Q: The target is a DUF3892 domain-containing protein from Pseudomonas.

Target sequence: MYIQRIRVSKQTGNIVYVAAYEPGSDTFYWVHRGFIAQLINQGVPFNTRYKKGENWVTGARVEVYEGDFLRTVANGTERDNLESLPTEKV

Starting nanobody, numbered sequentially along the chain: QVQLQESGGGLVQAGGSLRLSCAASGNISRFYIMGWYRQAPGKEREFVAGIGYSGSTYYADSVKGRFTISRDNAKNTVYLQMNSLKPEDTAVYYCAVVAVNVTPERSLRMYWGQGTQVTVSS

Modelled complex:
């Protein structure tokens, strides 16, 4: 599964929401990070995904830490990190 | 495909309560999460509450302590108990399913109900 957009807290810097898309559309809505953590803990693998030119490239693995927070596993490429995704601050 | 049927909206005075229901039917993947979003006029559709398959619940900060989400897995139905309603809770409330899509896109997918109006008068 892929994470392509995030919404973070201005006060804490933590991810609060992740984008989910309507089928066959660029329209998206924000989903609470806790849902992603629950899916990961149930064995659903998540990676970041970003555009390189006009193509999508699979990025870093996403893991749960400290209960229900999300982070990337370091892979030496900053573009793969959650912080490198298109980000809104709230 | 997933079909969602909401019910329970209406007009209520501030401080009152409403209970929304959403029945899901159709072909849903095993790893799905159900929840509620709302949209007031001129605002973006925002997350309200959600419940995962394991029963874990998540709430927007604006509704914590006032709203309770629950699920009846036998009926594939999600409920939103809304207490201590305020005029700022006035919106169209949408049931949503967030499903894992294993097709080439491998992204989270949103499926929506038609919405139910909640109006809270002062």
């Amino acid at each position: 599964m892929y994470i392509q957009r995030i919404r973070v807290s201005k006060q804490t810097g933590n991810i609060v929401y992740v984008a989910a898309y309507e089928p066959g559309s660029d329209t998206f809505y924000w989903v609470h990070r806790g849902f992603i953590a629950q899916l990961i803990n149930q064995g659903v693998p998540f990676n970041t995904r970003y555009k390189k030119g006009e193509n999508w490239v699979t990025g870093a693995r996403v893991e749960v830490y400290e209960g229900d927070f999300l982070r990337t596993v370091a892979n030496g490429t900053e573009r793969d990190n959650l912080e490198s995704l298109p980000t809104e601050k709230v | 495909q997933v079909q969602l049927q909401e019910s329970g909206g209406g007009l209520v005075q501030a401080g009152g309560s409403l209970r929304l229901s959403c029945a899901a039917s159709g072909n849903i993947s095993r790893f799905y999460i159900m929840g509620w979003y709302r949209q007031a006029p001129g605002k973006e559709r925002e997350f309200v509450a959600g419940i995962g398959y394991s029963g874990s619940t998540y709430y927007a900060d604006s509704v914590k302590g006032r709203f309770t989400i629950s699920r009846d897995n036998a009926k594939n139905t999600v409920y939103l108990q809304m207490n201590s309603l305020k005029p700022e809770d006035t919106a169209v409330y949408y049931c949503a399913v967030v499903a894992v899509n294993v097709t080439p896109e491998r992204s989270l997918r949103m499926y929506w109900g038609q919405g139910t109006q909640v109006t809270v008068s002062s």

A: All structures and binding effects here are computed predictions, not measurements.

Q: Is predicted binding to the target lower or higher after the binder mutations V100Y+L108S?

A: Lower, so the starting design remains the parent sequence. In the binder's CDR3 loop, V100 rests against target V44 and L108 against target L39. The variant has no reliable modelled pose. Serine may give up a hydrophobic contact, or tyrosine may be too bulky, but the two effects can't be separated.

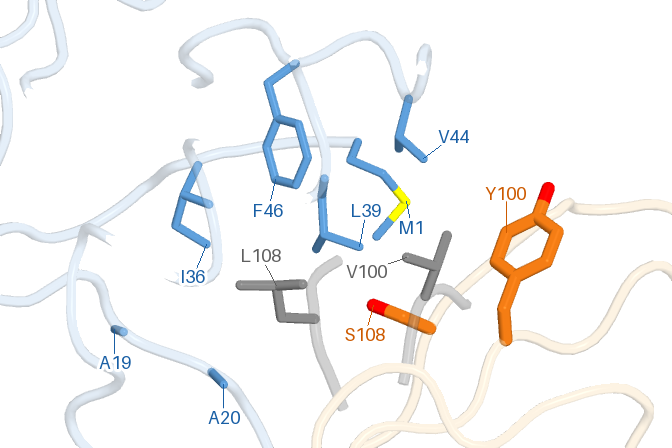
V100Y+L108S laid onto the parent's pose, with old side chains gray, new ones orange and target residues, including L39, V44 and F46, blue. Throughout, dashed lines are the polar contacts of just the one model drawn; the text follows the consensus of the predictions, so the two can differ.

Q: Tell me whether the I33V+M110Q variant gains or loses predicted affinity.

A: It gains a great deal and becomes the parent sequence. In CDR1, the smaller V33 keeps isoleucine's contacts with target helix residues F35 and L39 and adds Q38. In CDR3, Q110 lies against target Y29 as methionine does, and its amide adds a hydrogen bond to the target's W30 backbone.

The pose also shifts. Binder Y37 moves its hydrogen bond from the backbone of target W30 to that of H32, and the binder's Y32 backbone bonds to target Q42, while binder E44 and S54 lose their links to target R7 and Q38. Neither mutation can be credited alone.

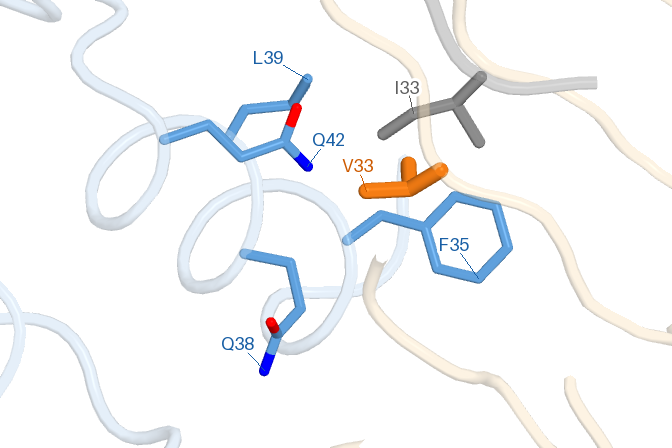
I33V beside target F35, Q38, L39 and Q42.

Q: What does V100L+Q110G do to modelled affinity?

A: Lowers it sharply. In the parent, V100 sits against target L39 and V44, and Q110 engages target Y29 and W30. Leucine may crowd the first site, and glycine removes the side chain from the second, though the variant can't be placed well enough to tell.

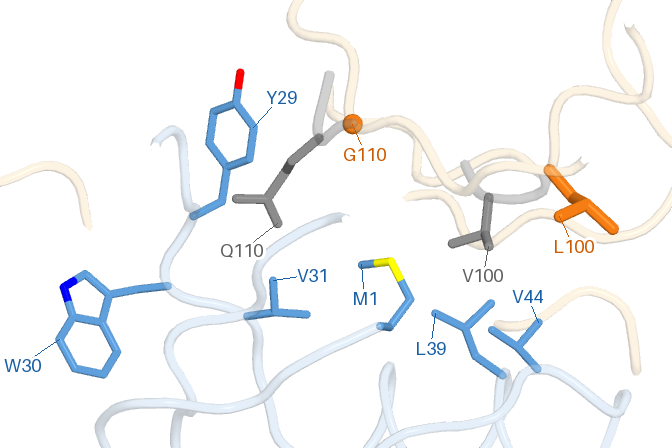
V100L+Q110G with target Y29, W30, L39 and V44.

Q: Is computed binding lower or higher after R106W+S107I+Q110G?

A: Essentially the same, so the parent stays. In CDR3, W106 keeps arginine's contact with target M1 and trades P23 for V44 and P45, while position 107 remains peripheral. G110 loses glutamine's contacts but bonds to target Y29 through its backbone. The pose shifts, restoring the salt bridge from binder E44 to target R7. Gains may offset losses, and Q110 appears dispensable in this setting.

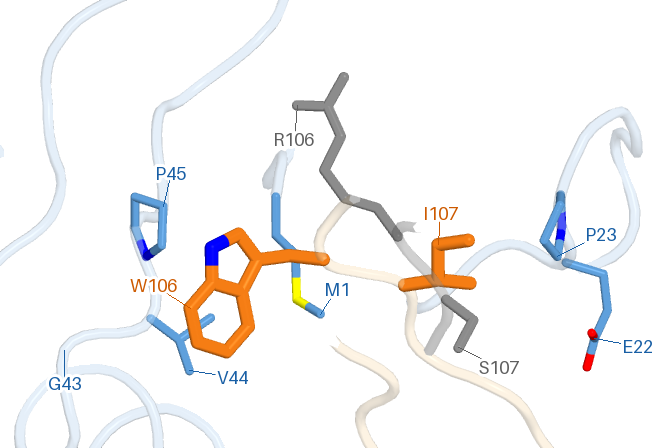
R106W+S107I near target M1, P23, V44 and P45.

Q: Is the L108F+R109S variant expected to gain or lose affinity?

A: It is expected to lose a lot. L108 nestles among target M1, A20, Y29 and F46, and phenylalanine keeps these while adding E22 and V31. Next door, R109 hydrogen-bonds to target Y29, which the short serine hardly reaches. Losing the arginine is the likelier cause, although this round doesn't isolate it.

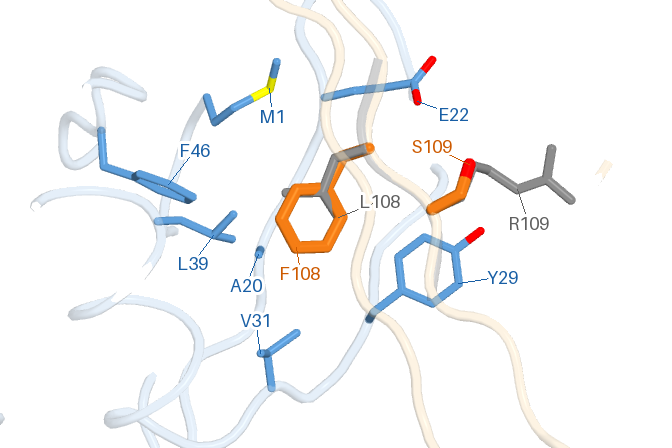
L108F+R109S among target M1, A20, E22, Y29, V31 and F46.

Q: Tell me what M34I+S107L does to predicted affinity.

A: Lowers it greatly. Before and after, binder position 34 in CDR1 only grazes target F35, and position 107 only grazes target M1 and E22. The contacts don't explain the drop.

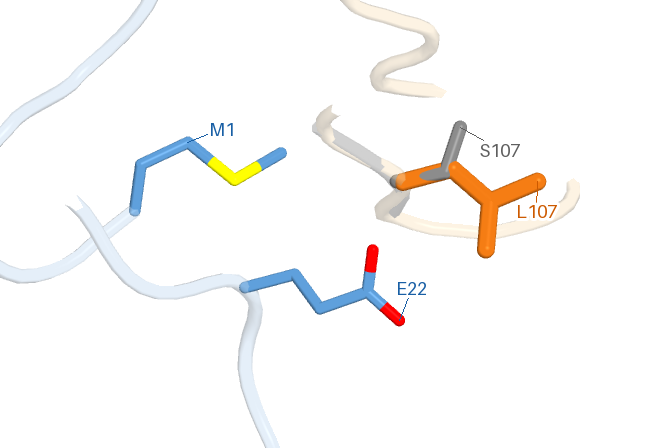
S107L beside target M1 and E22.

Q: Is modelled binding lower or higher after F31H+Y58R?

A: Far lower, with no dependable pose. The parent's F31, in CDR1, leans on target Q42 and V44. Its Y58, in CDR2, covers target H32, G34, F35 and Q38 and hydrogen-bonds to the backbone at the start of the helix. These surfaces probably suit large aromatic rings better than the more polar histidine and charged arginine.

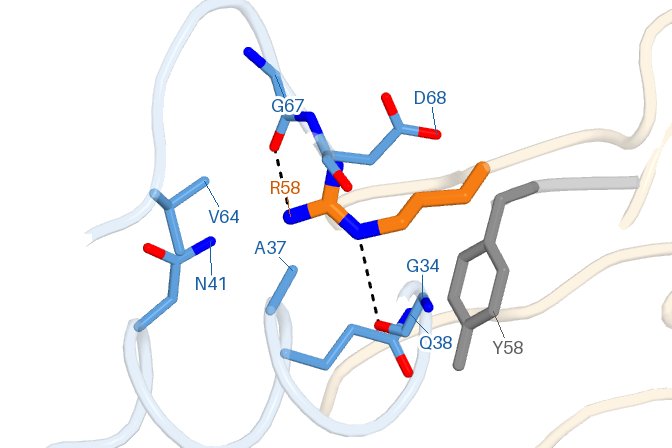
Y58R with target G34, Q38, N41 and D68.

Q: Does G52D+V100L+N101L gain or lose computed affinity?

A: It loses heavily, and its placement is uncertain. In the parent, G52 in CDR2 and N101 in CDR3 just brush target Q38 and M1 respectively, while V100 meets target L39 and V44. A second loss involving V100L suggests limited room there, but the other mutations could be responsible.

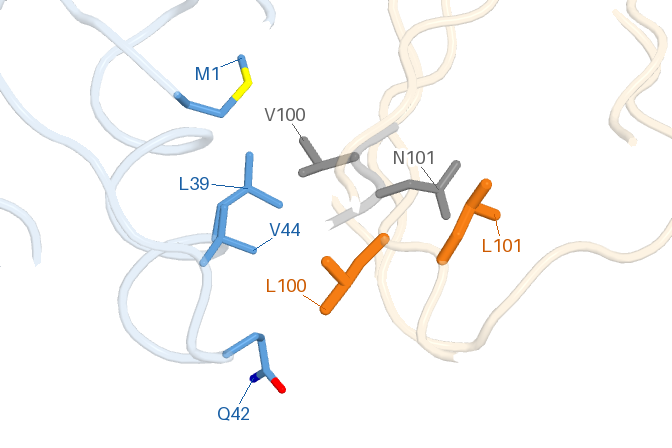
V100L+N101L near target M1, L39, Q42 and V44.

Q: What is Y32R+V102A+Q110S predicted to do to affinity?

A: Lower it steeply, leaving no trustworthy pose. The parent's Y32 bonds to target Q42 through its backbone, V102 contacts target V44, and Q110 reaches target Y29 and W30. Alanine and serine may be too short to keep those contacts, and arginine's part is unclear.

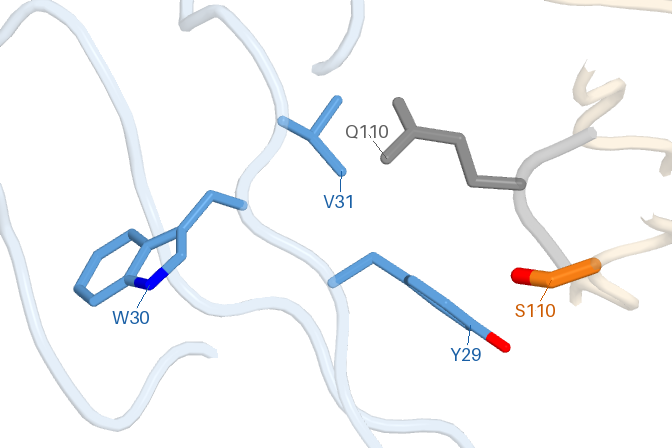
Q110S beside target Y29, W30 and V31.

Q: Is predicted binding lower or higher after G52P+Y53H+V98K?

A: Much lower, and the variant finds no convincing pose. Binder G52 and Y53 sit at the rim, by target Q38 and Q42, whereas V98 in CDR3 presses against hydrophobic target V31, F35 and L39. Burying lysine's charge there is plausibly costly, and proline could also distort CDR2.

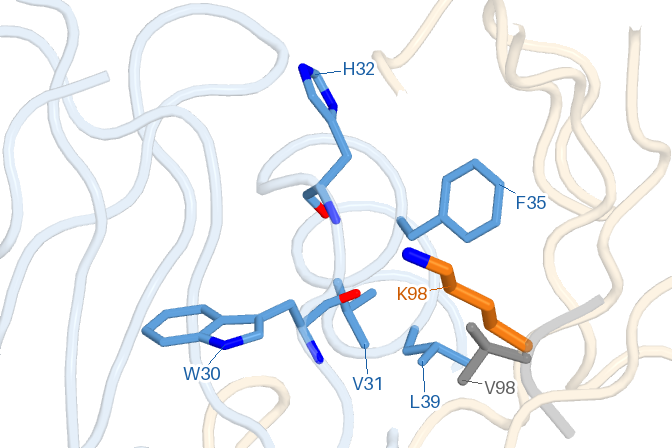
V98K laid onto the parent's pose, near target V31, F35 and L39.

Q: Tell me whether Y58F+R106P+L108F gains or loses modelled affinity.

A: It gains, and all three mutations enter the parent sequence. F58 gives up tyrosine's hydrogen bonds and its contact with target H32 but stays on G34, F35 and Q38, so the ring seems to matter more than the hydroxyl. P106 keeps target P23 and lets go of M1. F108 retains leucine's contacts and extends its packing to target E22, V31 and I36, perhaps filling that largely hydrophobic pocket better. L108F also appears in the loss with R109S, which strengthens the suspicion against the serine.

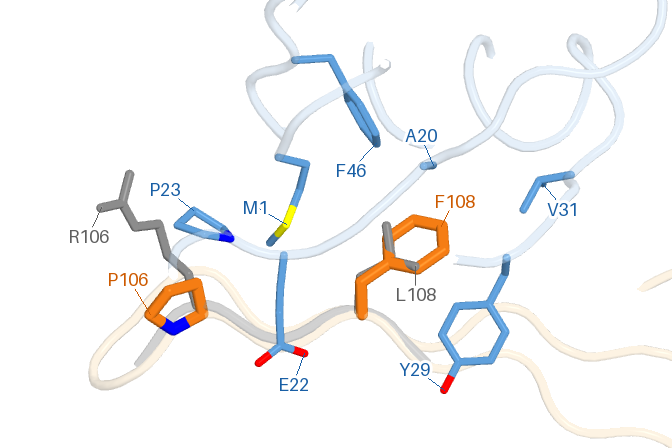
R106P+L108F with target M1, A20, E22, P23, Y29, V31 and F46.

Q: What does V33S+G35D+F58V do to computed affinity?

A: Lowers it by a wide margin, and the pose shifts. S33 keeps target F35 but leaves Q38 and L39 for V31 and the H32 backbone. In CDR1, G35 skims target F35, whereas D35 hydrogen-bonds to target Y17. V58 leaves the helix for target V16 and Y17. The new polar bonds apparently don't repay the lost helix packing.

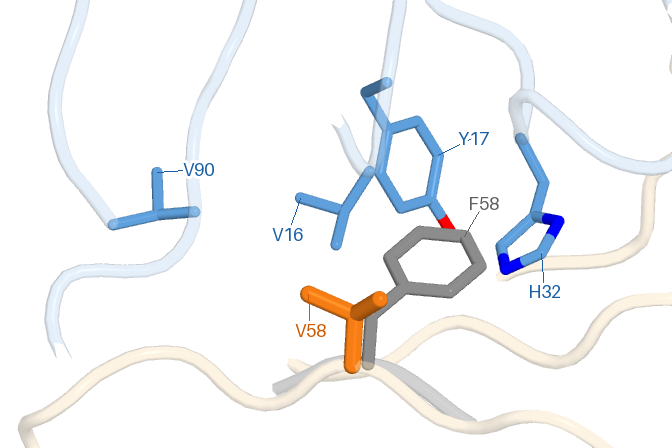
F58V near target V16, Y17 and H32, with the old binder laid onto the new pose.

Q: Is expected binding lower or higher after F31Y+S54D?

A: Neither; it is about the same, and the parent is kept. Y31 rests on target Q42 and V44 just as phenylalanine does. In CDR2, S54 has no lasting contact and D54 scarcely reaches target Q38, so the interface changes little.

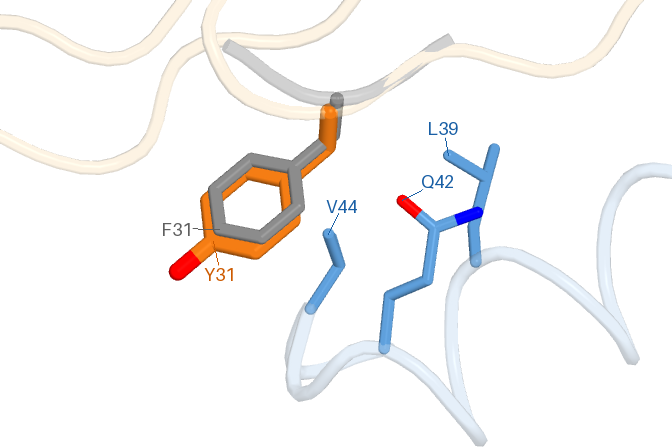
F31Y beside target L39, Q42 and V44.

Q: Does F58S+F108V gain or lose predicted affinity?

A: It loses a great deal. S58 contacts target D68 instead of G34, F35 and Q38. V108 keeps only target M1 from the whole pocket and loses the backbone hydrogen bond to E22. Small side chains seem unable to cover what the two rings do.

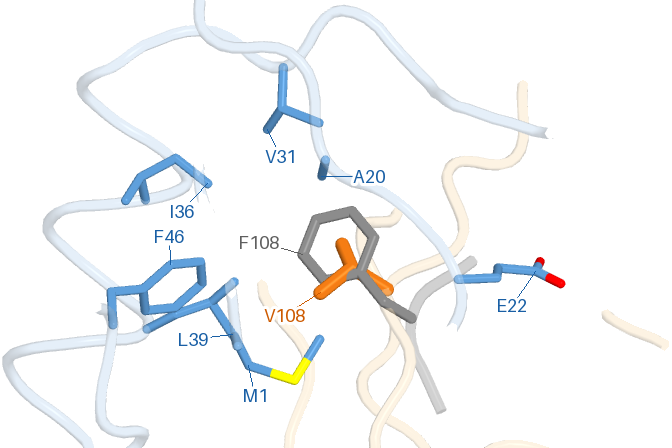
F108V among target M1, A20, E22, V31, I36 and F46.

Q: Tell me what V33Q+G35I+P106K does to modelled affinity.

A: Lowers it sharply, with no clear pose to read. The parent's V33 fits against target F35, Q38 and L39, with binder G35 close by, and P106 lies on target P23. A longer polar side chain at 33 and added bulk at 35 may crowd the helix; lysine's share is unknown.

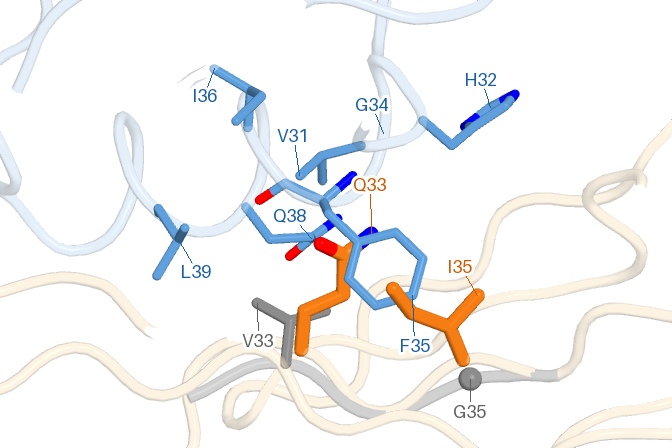
V33Q+G35I laid onto the parent's pose, by target F35, Q38 and L39.

Q: Is computed binding lower or higher after S54N+P106L+F108A?

A: Far lower. Position 54 stays marginal, and L106 swaps target P23 for P45. A108 touches target M1 and makes a backbone bond to Y29 but gives up the rest of the pocket. Binder F31 and V102 also lose target V44, and V100 loses target L39, suggesting that F108 helps seat the surrounding interface.

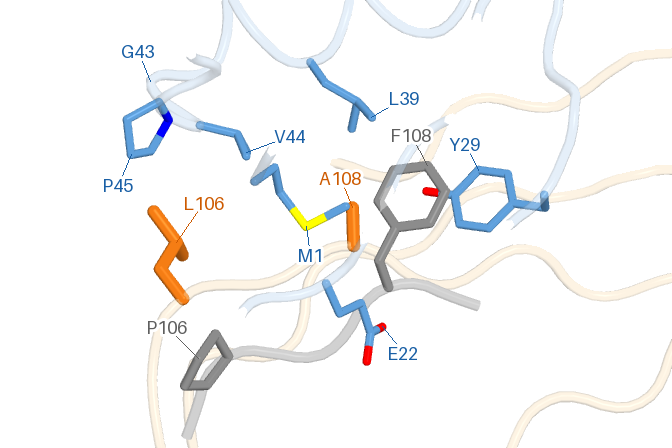
P106L+F108A with target M1, E22, Y29, V44 and P45.

Q: Does F31Y+G52D+R109P gain or lose predicted affinity?

A: It loses heavily and can't be reliably placed. F31Y, facing target Q42 and V44, is tolerated alongside S54D, so the other mutations are likelier causes. Proline removes the parent's salt bridge from R109 to target E22 and constrains the loop, while G52D puts a charge where glycine only approaches target Q38.

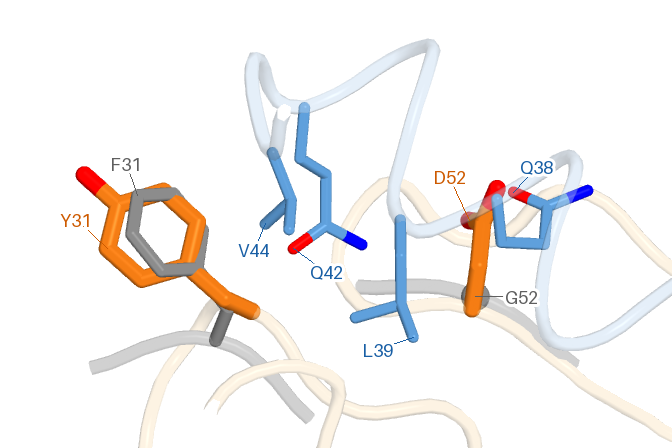
F31Y+G52D laid onto the parent's pose, near target Q38, L39, Q42 and V44.

Q: Which design comes out best overall?

A: The one carrying I33V+Y58F+R106P+L108F+M110Q. It is predicted to bind far better than the start, with a confidently modelled interface.

Its sequence: QVQLQESGGGLVQAGGSLRLSCAASGNISRFYVMGWYRQAPGKEREFVAGIGYSGSTFYADSVKGRFTISRDNAKNTVYLQMNSLKPEDTAVYYCAVVAVNVTPEPSFRQYWGQGTQVTVSS

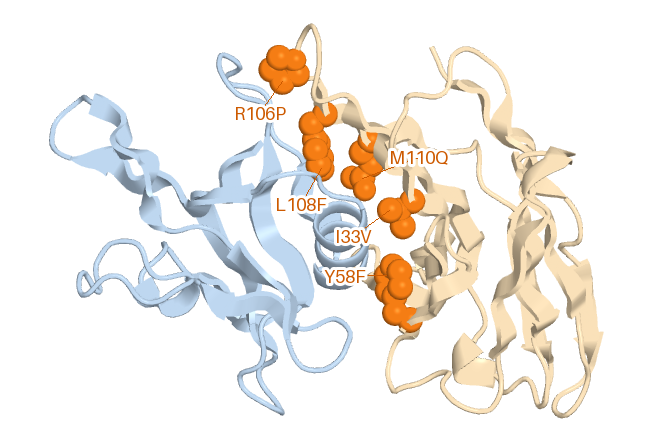
The whole final complex, with the target pale blue, the binder pale orange and the side chains that differ from the start as orange spheres.

Q: What does this target want from a binder?

A: The predictions favor hydrophobic packing in two areas. Around the target's helix, they favor an aromatic ring at binder 58, compact valines at 33, 98 and 100, and framework Y37 and F47 against target F35. An aromatic at 31 and valine at 102 cover nearby target V44. In the pocket lined by target M1, A20, Y29 and F46, they favor a large hydrophobic residue at 108, phenylalanine in the best design. Beside it, binder R109 pairs with target E22, and Q110 bonds to the target's W30 backbone, though that bond can be compensated for.

Binder 54 and 106 appear more permissive. The predictions disfavor variants that shrink 58 or 108 to small residues, enlarge 100, replace R109, or put polar or bulky groups at 33, 35, 52 or 98. Every round combines mutations, so each single-position preference remains an inference.